# Designing a minibinder for a two-component response regulator

The target is a two-component system response regulator from unclassified Candidatus Omnitrophota, possibly a single domain of that protein.

Target sequence: MNSLEGKMDKKRVLVVDDDADLAKMLKVRIEAEGYEFMSIMDGKEMLDVLNIKKPDVILLDIMLPNTDGYSVLREMRKHEKYANIPVIILSAKEKKKMGDLFALEKVAFFIEKPFDTKELLEKIKISMGEQK

Starting binder: QEEEEEEEEEEERRVIRELEEAFREFEENYRRRLKELAGEDEEKRREFIEEFKRRSPLLRKIMRDIEEEFRERRRQQ

Predicted structure:
Amino acid sequence: MNSLEGKMDKKRVLVVDDDADLAKMLKVRIEAEGYEFMSIMDGKEMLDVLNIKKPDVILLDIMLPNTDGYSVLREMRKHEKYANIPVIILSAKEKKKMGDLFALEKVAFFIEKPFDTKELLEKIKISMGEQK
Amino acid sequence: QEEEEEEEEEEERRVIRELEEAFREFEENYRRRLKELAGEDEEKRREFIEEFKRRSPLLRKIMRDIEEEFRERRRQQ
Repeated sequence: MNSLEGKMDKKRVLVVDDDADLAKMLKVRIEAEGYEFMSIMDGKEMLDVLNIKKPDVILLDIMLPNTDGYSVLREMRKHEKYANIPVIILSAKEKKKMGDLFALEKVAFFIEKPFDTKELLEKIKISMGEQK
Repeated sequence: QEEEEEEEEEEERRVIRELEEAFREFEENYRRRLKELAGEDEEKRREFIEEFKRRSPLLRKIMRDIEEEFRERRRQQ
């Protein structure tokens, strides 16, 4: 049995955020850490992307155009294949909006925009089981 | 050993250059979009300017935080 197939596989981060400029800058930083980067701007694309390439962690903005980020997360959790993928919420909303997020189970972390990129990367690593 | 450190420094410089380019593109896209909104409802134009003012500090902070992180790494070497 040859295990070389997983030797070159990078852990994968999916960013779901309609801010293309933020996604581009996150791409640069996340790839510099040795991760594979994917992004989508429309929450409706979530299940299609998960079906093509399963990420190891999802950064999800709850303020998406045309879709409610809570609904996207809830729908994803209904699918056994994807139900346990760690999700980090990125939000420009204050504590009141975060209270709504407490109704979401299995959210690994909540991070408010603007955020510290060092903190974000640490939480990505924890969610992937790479941090001590 | 020395060759590995030089390769890491080069990679960090490339990352910094890419971040600076991404931020410049953001600013150029903003200026282009602002011109496209010429003649639009004044309220829509104002909302776009306010959104830029909100987003720009976030993007600039990301760039500066990474640049500072790499400077600290070099000082400790």

All structures and binding effects described here are computed, and however reasonable they look, none has been measured.

## R55N

R55N is predicted to weaken binding. In the starting design, R55 on the binder's second helix forms salt bridges with the target's D19 and D21. The mutant cannot be placed on the target with confidence, so its contacts are unknown. Asparagine is short and neutral, and probably cannot replace a long, positive side chain beside these aspartates.

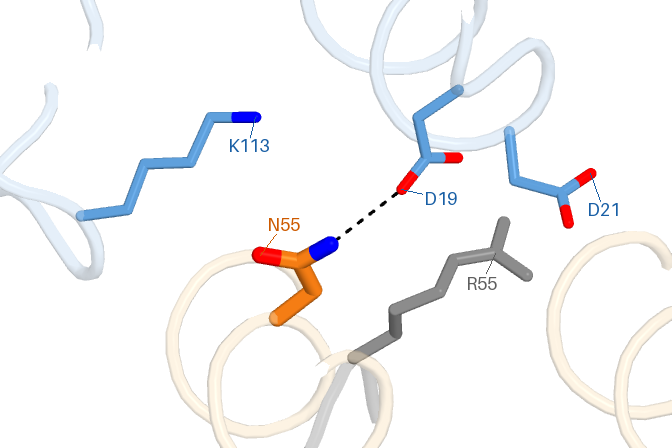
R55N near the target's D19, D21 and K113, with the old side chain in gray, the new one in orange and target residues in blue. Dashes in these pictures mark polar contacts in a single prediction; the text counts only contacts that most of the models share.

## A22E

Binding is also predicted to weaken with A22E. The binder's A22, on the first helix, rests against the target's K24. A glutamate might seem a natural partner for that lysine, but the mutant has no reliable docked structure. One possible reason is that it brings negative charge close to the target's D21.

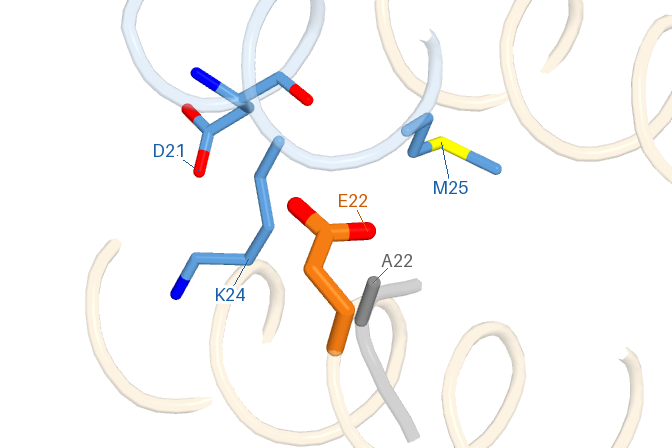
A22E, laid onto the earlier design's pose, with the target's D21, K24 and M25.

## E11N

E11N is predicted to strengthen binding. Neither glutamate nor asparagine at this first-helix position holds a steady contact with the target, so the contacts do not explain the gain. The change is kept, making this mutant the best design so far.

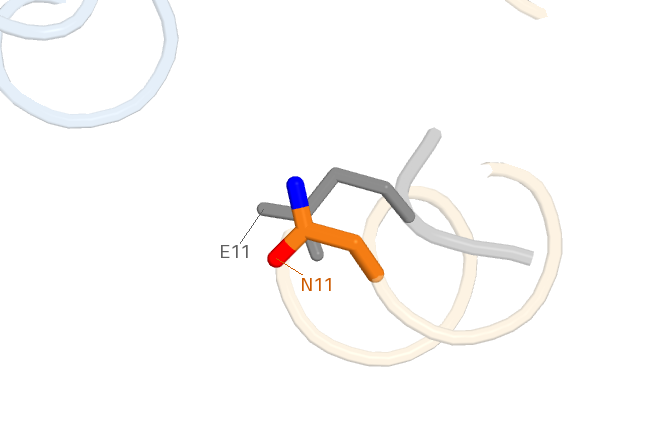
E11N, with no target residue near enough to be drawn.

## L58Q

With L58Q, binding is predicted to strengthen greatly. In the best design so far, L58 on the second helix lies against P114 in a target loop. Glutamine keeps that contact, adds one with F115 and forms a hydrogen bond to the F115 backbone. Nearby, the binder's K61 now meets F115, and its D65 hydrogen-bonds to the backbone of the target's T117.

Loops often expose backbone groups that can take a polar partner. An amide can serve as one, whereas leucine cannot, and the new bond may help seat this stretch of helix. L58Q is carried forward.

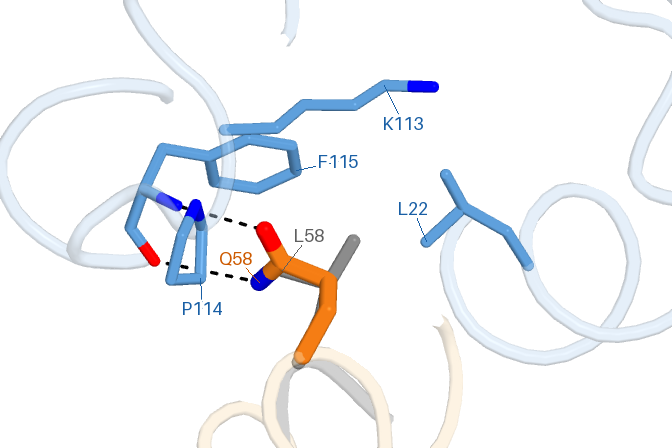
L58Q with the target's L22, K113, P114 and F115.

## D65R

D65R is predicted to weaken binding severely. The binder's D65 sits near the like-charged D116 of the target, which makes a charge reversal look attractive. However, D65 also packs against the target's T117 and hydrogen-bonds to both its side chain and its backbone.

With arginine, the binder's placement becomes uncertain. Aspartate is well suited to accepting hydrogen bonds at the start of a helix, where T117 lies, and that role probably outweighs the nearby repulsion.

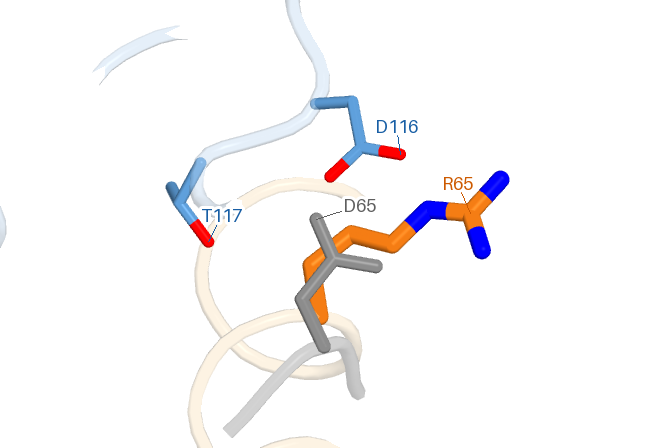
D65R beside the target's D116 and T117.

## F23I

For F23I, the prediction is weaker binding. Both side chains touch the target's M25 from the first helix, but the binder's M63 loses its own contact with M25. The aromatic ring may support the surrounding packing better than the smaller, branched isoleucine does.

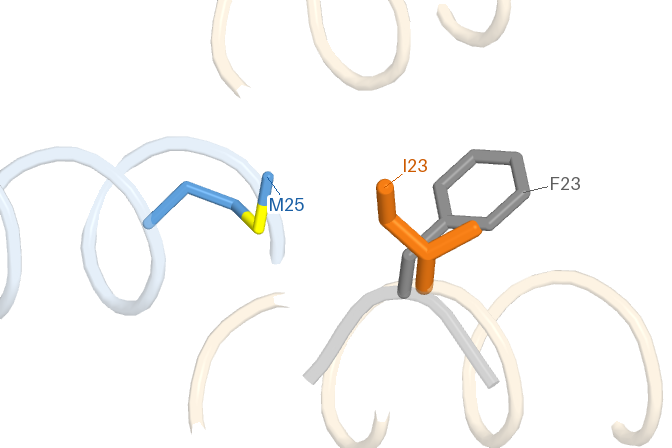
F23I next to the target's M25.

## Q58E

Q58E is predicted to weaken binding. Glutamate still touches the target's P114, but the packing and backbone hydrogen bond with F115 disappear. The binder's K61 also leaves F115 and D116, and R55 stops packing against D19, although I62 gains a contact with T117.

Glutamate has nearly the shape of glutamine, but it is charged and its side chain cannot ordinarily donate a hydrogen bond. Taken with the leucine result, this suggests that the loop prefers a neutral donor.

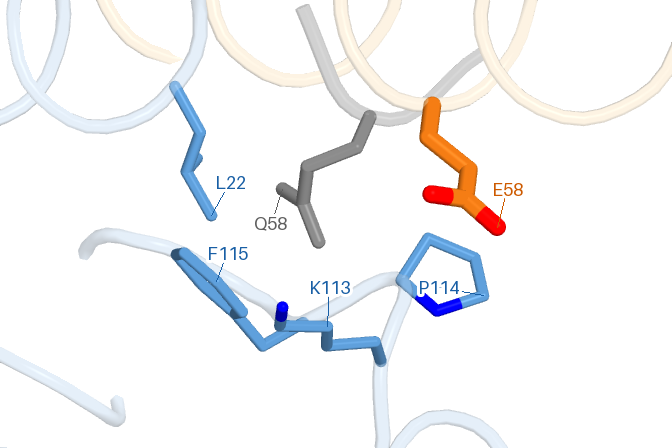
Q58E with the target's L22, K113, P114 and F115.

## E69D

Shortening the side chain with E69D is predicted to weaken binding sharply. E69, toward the end of the binder's second helix, forms a salt bridge with the target's R29, whereas aspartate only grazes that arginine. The charge is the same, so reach is the likely issue: one methylene group less appears enough to break the pairing.

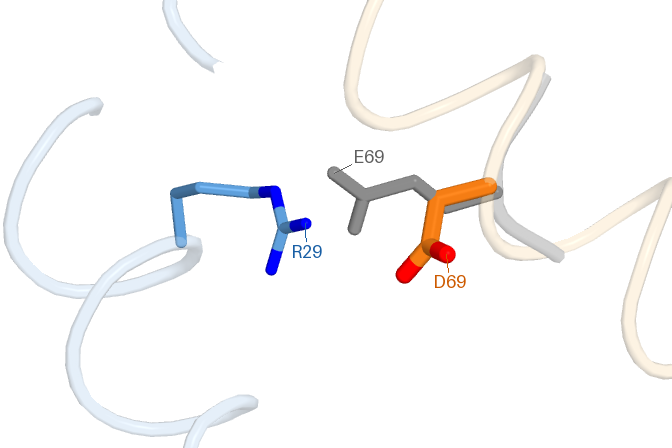
E69D and the target's R29, with the old binder laid onto the new pose.

## R55K/L59Y

Together, R55K/L59Y are predicted to weaken binding. Lysine at binder position 55 keeps the packing and salt bridge with the target's D19 but gives up the bridge to D21. Tyrosine at 59 retains leucine's contacts with the target's D21, L22 and M25 and adds a hydrogen bond to D19.

Arginine's broad guanidinium group may span the aspartates better than lysine's amine, or tyrosine may be too bulky. Because the changes come together, the loss cannot be assigned to either.

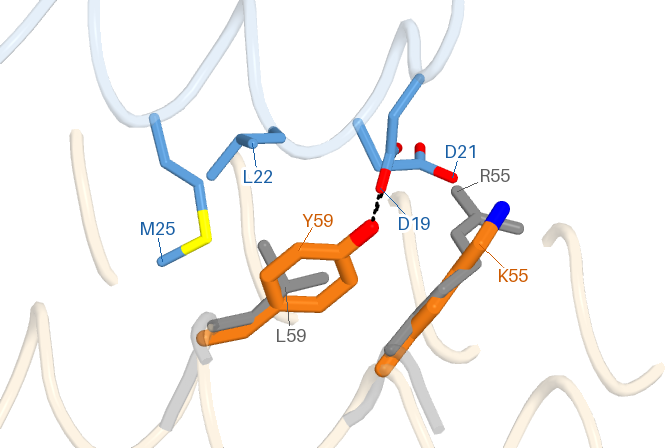
R55K/L59Y with the target's D19, D21, L22 and M25.

## V15I

V15I leaves predicted binding about the same. Valine on the binder's first helix only brushes the target's V28 and A32, while isoleucine packs against A32. The closer contact brings no clear benefit, and valine stays.

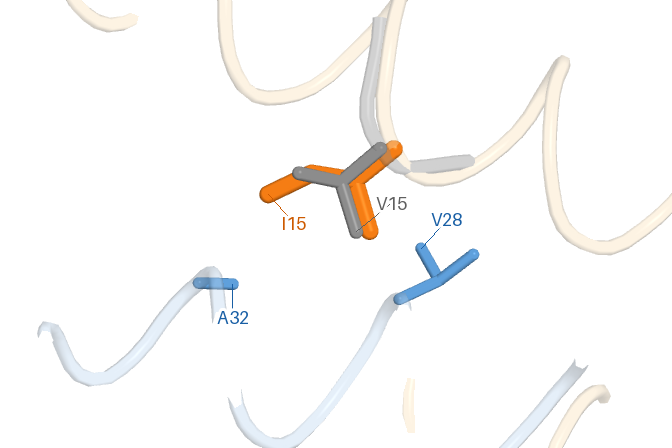
V15I near the target's V28 and A32.

## L19F

A much weaker interaction is predicted for L19F. The binder's L19 lies against M25 and V28 on a target helix, and the mutant yields no dependable model of the complex. Although phenylalanine is also hydrophobic, its rigid ring may be too large for the space between the helices.

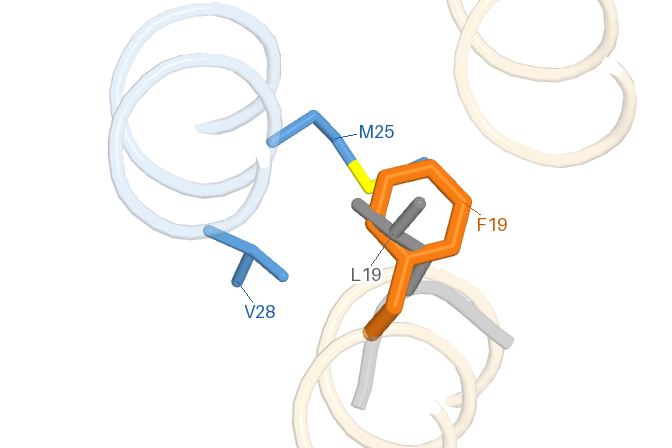
L19F beside the target's M25 and V28.

## L19S

L19S is predicted to strengthen binding. Serine makes only glancing contact with the target's M25 and V28, where leucine packed against both. Elsewhere, the binder's I62 gains a contact with the target's L26, while its M63 loses one with M25.

Serine fares better than leucine, and leucine better than phenylalanine, which suggests that space is limited here. A small residue may let the rest of the binder settle more favorably. This mutant becomes the best design so far.

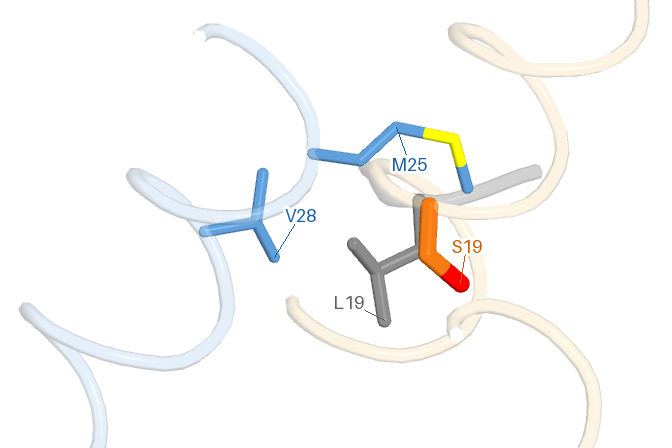
L19S beside the target's M25 and V28.

## A22I/I66A

Stronger binding is predicted for A22I/I66A. Isoleucine at binder position 22 touches the target's K24 and M25, as alanine did, but offers more nonpolar surface. On the second helix, alanine at 66 largely gives up isoleucine's contact with the target's R29. The binder's I62 trades the target's L26 for F115, V15 loses its contact with A32, and E25 loses its salt bridge with K24.

I22 may fit better against methionine and the hydrocarbon stem of lysine, or A66 may leave R29 more room. Neither change is tested alone, so neither can take the credit, and both are kept.

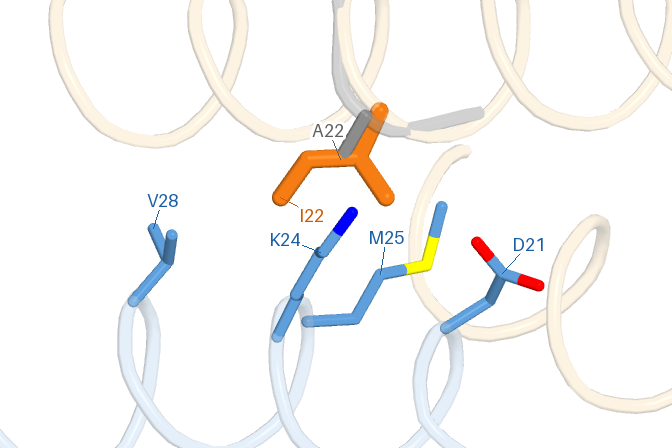
The A22I change with the target's D21, K24, M25 and V28.

## F26Y

Predicted binding hardly moves with F26Y. Either ring on the binder's first helix rests against the target's D21, and the added hydroxyl makes no hydrogen bond to the target. The binder's R55 exchanges its salt bridge with D21 for one with the target's D18, apparently an even trade. Phenylalanine is retained.

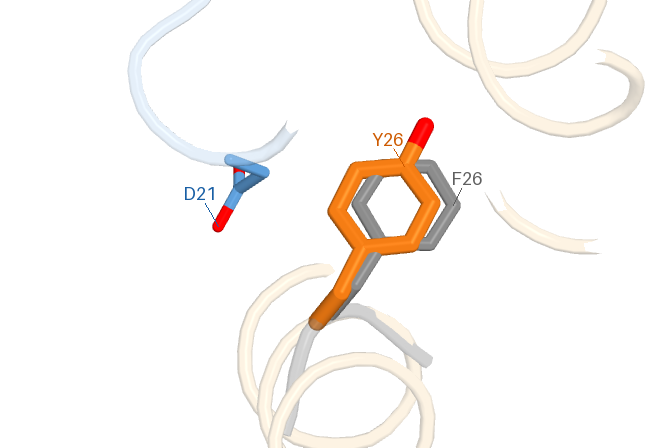
F26Y against the target's D21.

## N11I

N11I has no clear effect on predicted binding. In the best design so far, the binder's N11 now forms a hydrogen bond to the backbone of the target's A32. Isoleucine loses this bond and scarcely reaches A32, which suggests that the bond contributes little. Asparagine stays.

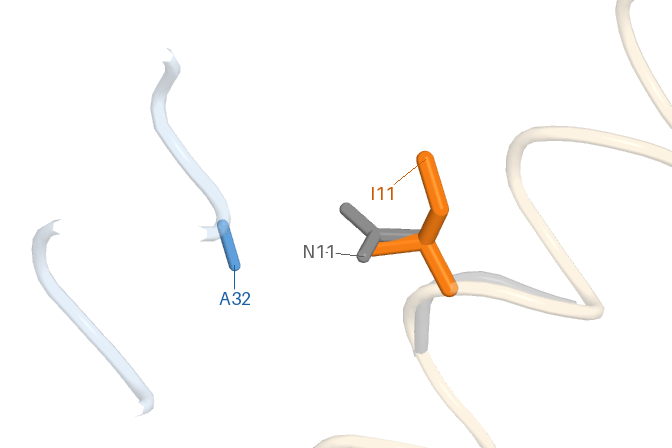
N11I near the target's A32.

## N11R

With N11R, binding is again predicted to be essentially unchanged. Arginine packs against the target's A32 in place of the hydrogen bond, and the change is not kept. Neutral polar, hydrophobic and positive side chains thus fare alike here. The earlier gain from E11N may have come from removing negative charge, though no contact demonstrates this.

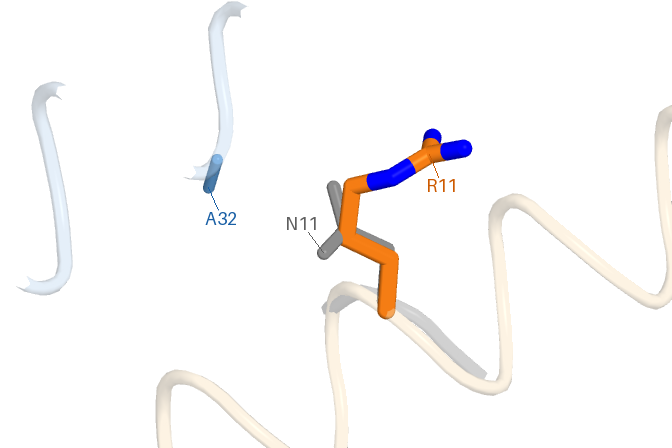
N11R near the target's A32.

## The final design

The best design overall carries E11N/L19S/A22I/L58Q/I66A. It is predicted to bind far more strongly than the starting design, and its interface is modelled with confidence.

Final binder: QEEEEEEEEENERRVIRESEEIFREFEENYRRRLKELAGEDEEKRREFIEEFKRRSPQLRKIMRDAEEEFRERRRQQ

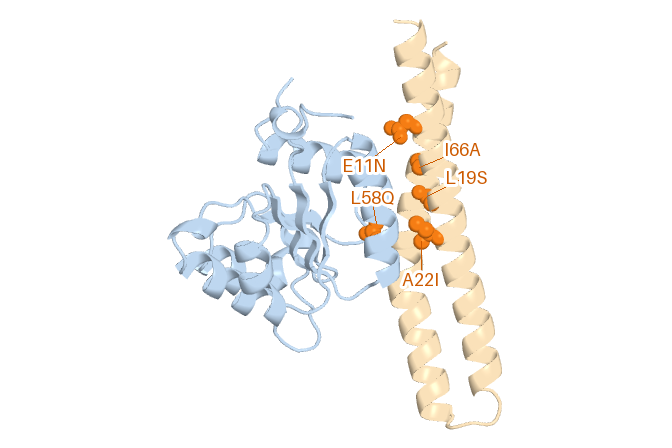
The whole final complex, with the target in pale blue, the binder in pale orange and the side chains that differ from the start as orange spheres.

## What this target wants from a binder

The predictions favor well-matched polar side chains along the binder's second helix. Arginine at 55 pairs with the target's D19 and D21, and glutamine at 58 hydrogen-bonds to the F115 backbone. Aspartate at 65 engages T117, and glutamate at 69 has the length to reach R29. The binder's K61 adds a salt bridge to D116, though it is never varied.

Nonpolar binder residues gather around the target's M25, including I22, F23, L59 and I62. Phenylalanine is preferred to isoleucine at 23, and a small residue is favored at 19, facing the target's M25 and V28. I22 and A66 are supported only as a pair. Binder positions 11, 15 and 26 tolerate the later substitutions tried there.

The predictions argue against a bulky ring at binder position 19, glutamate at 11, 22 or 58, asparagine at 55, arginine at 65, a shorter acid at 69, and the combination R55K/L59Y. On this surface, reach, available space and hydrogen bonding appear to be better guides than charge matching or hydrophobic bulk alone.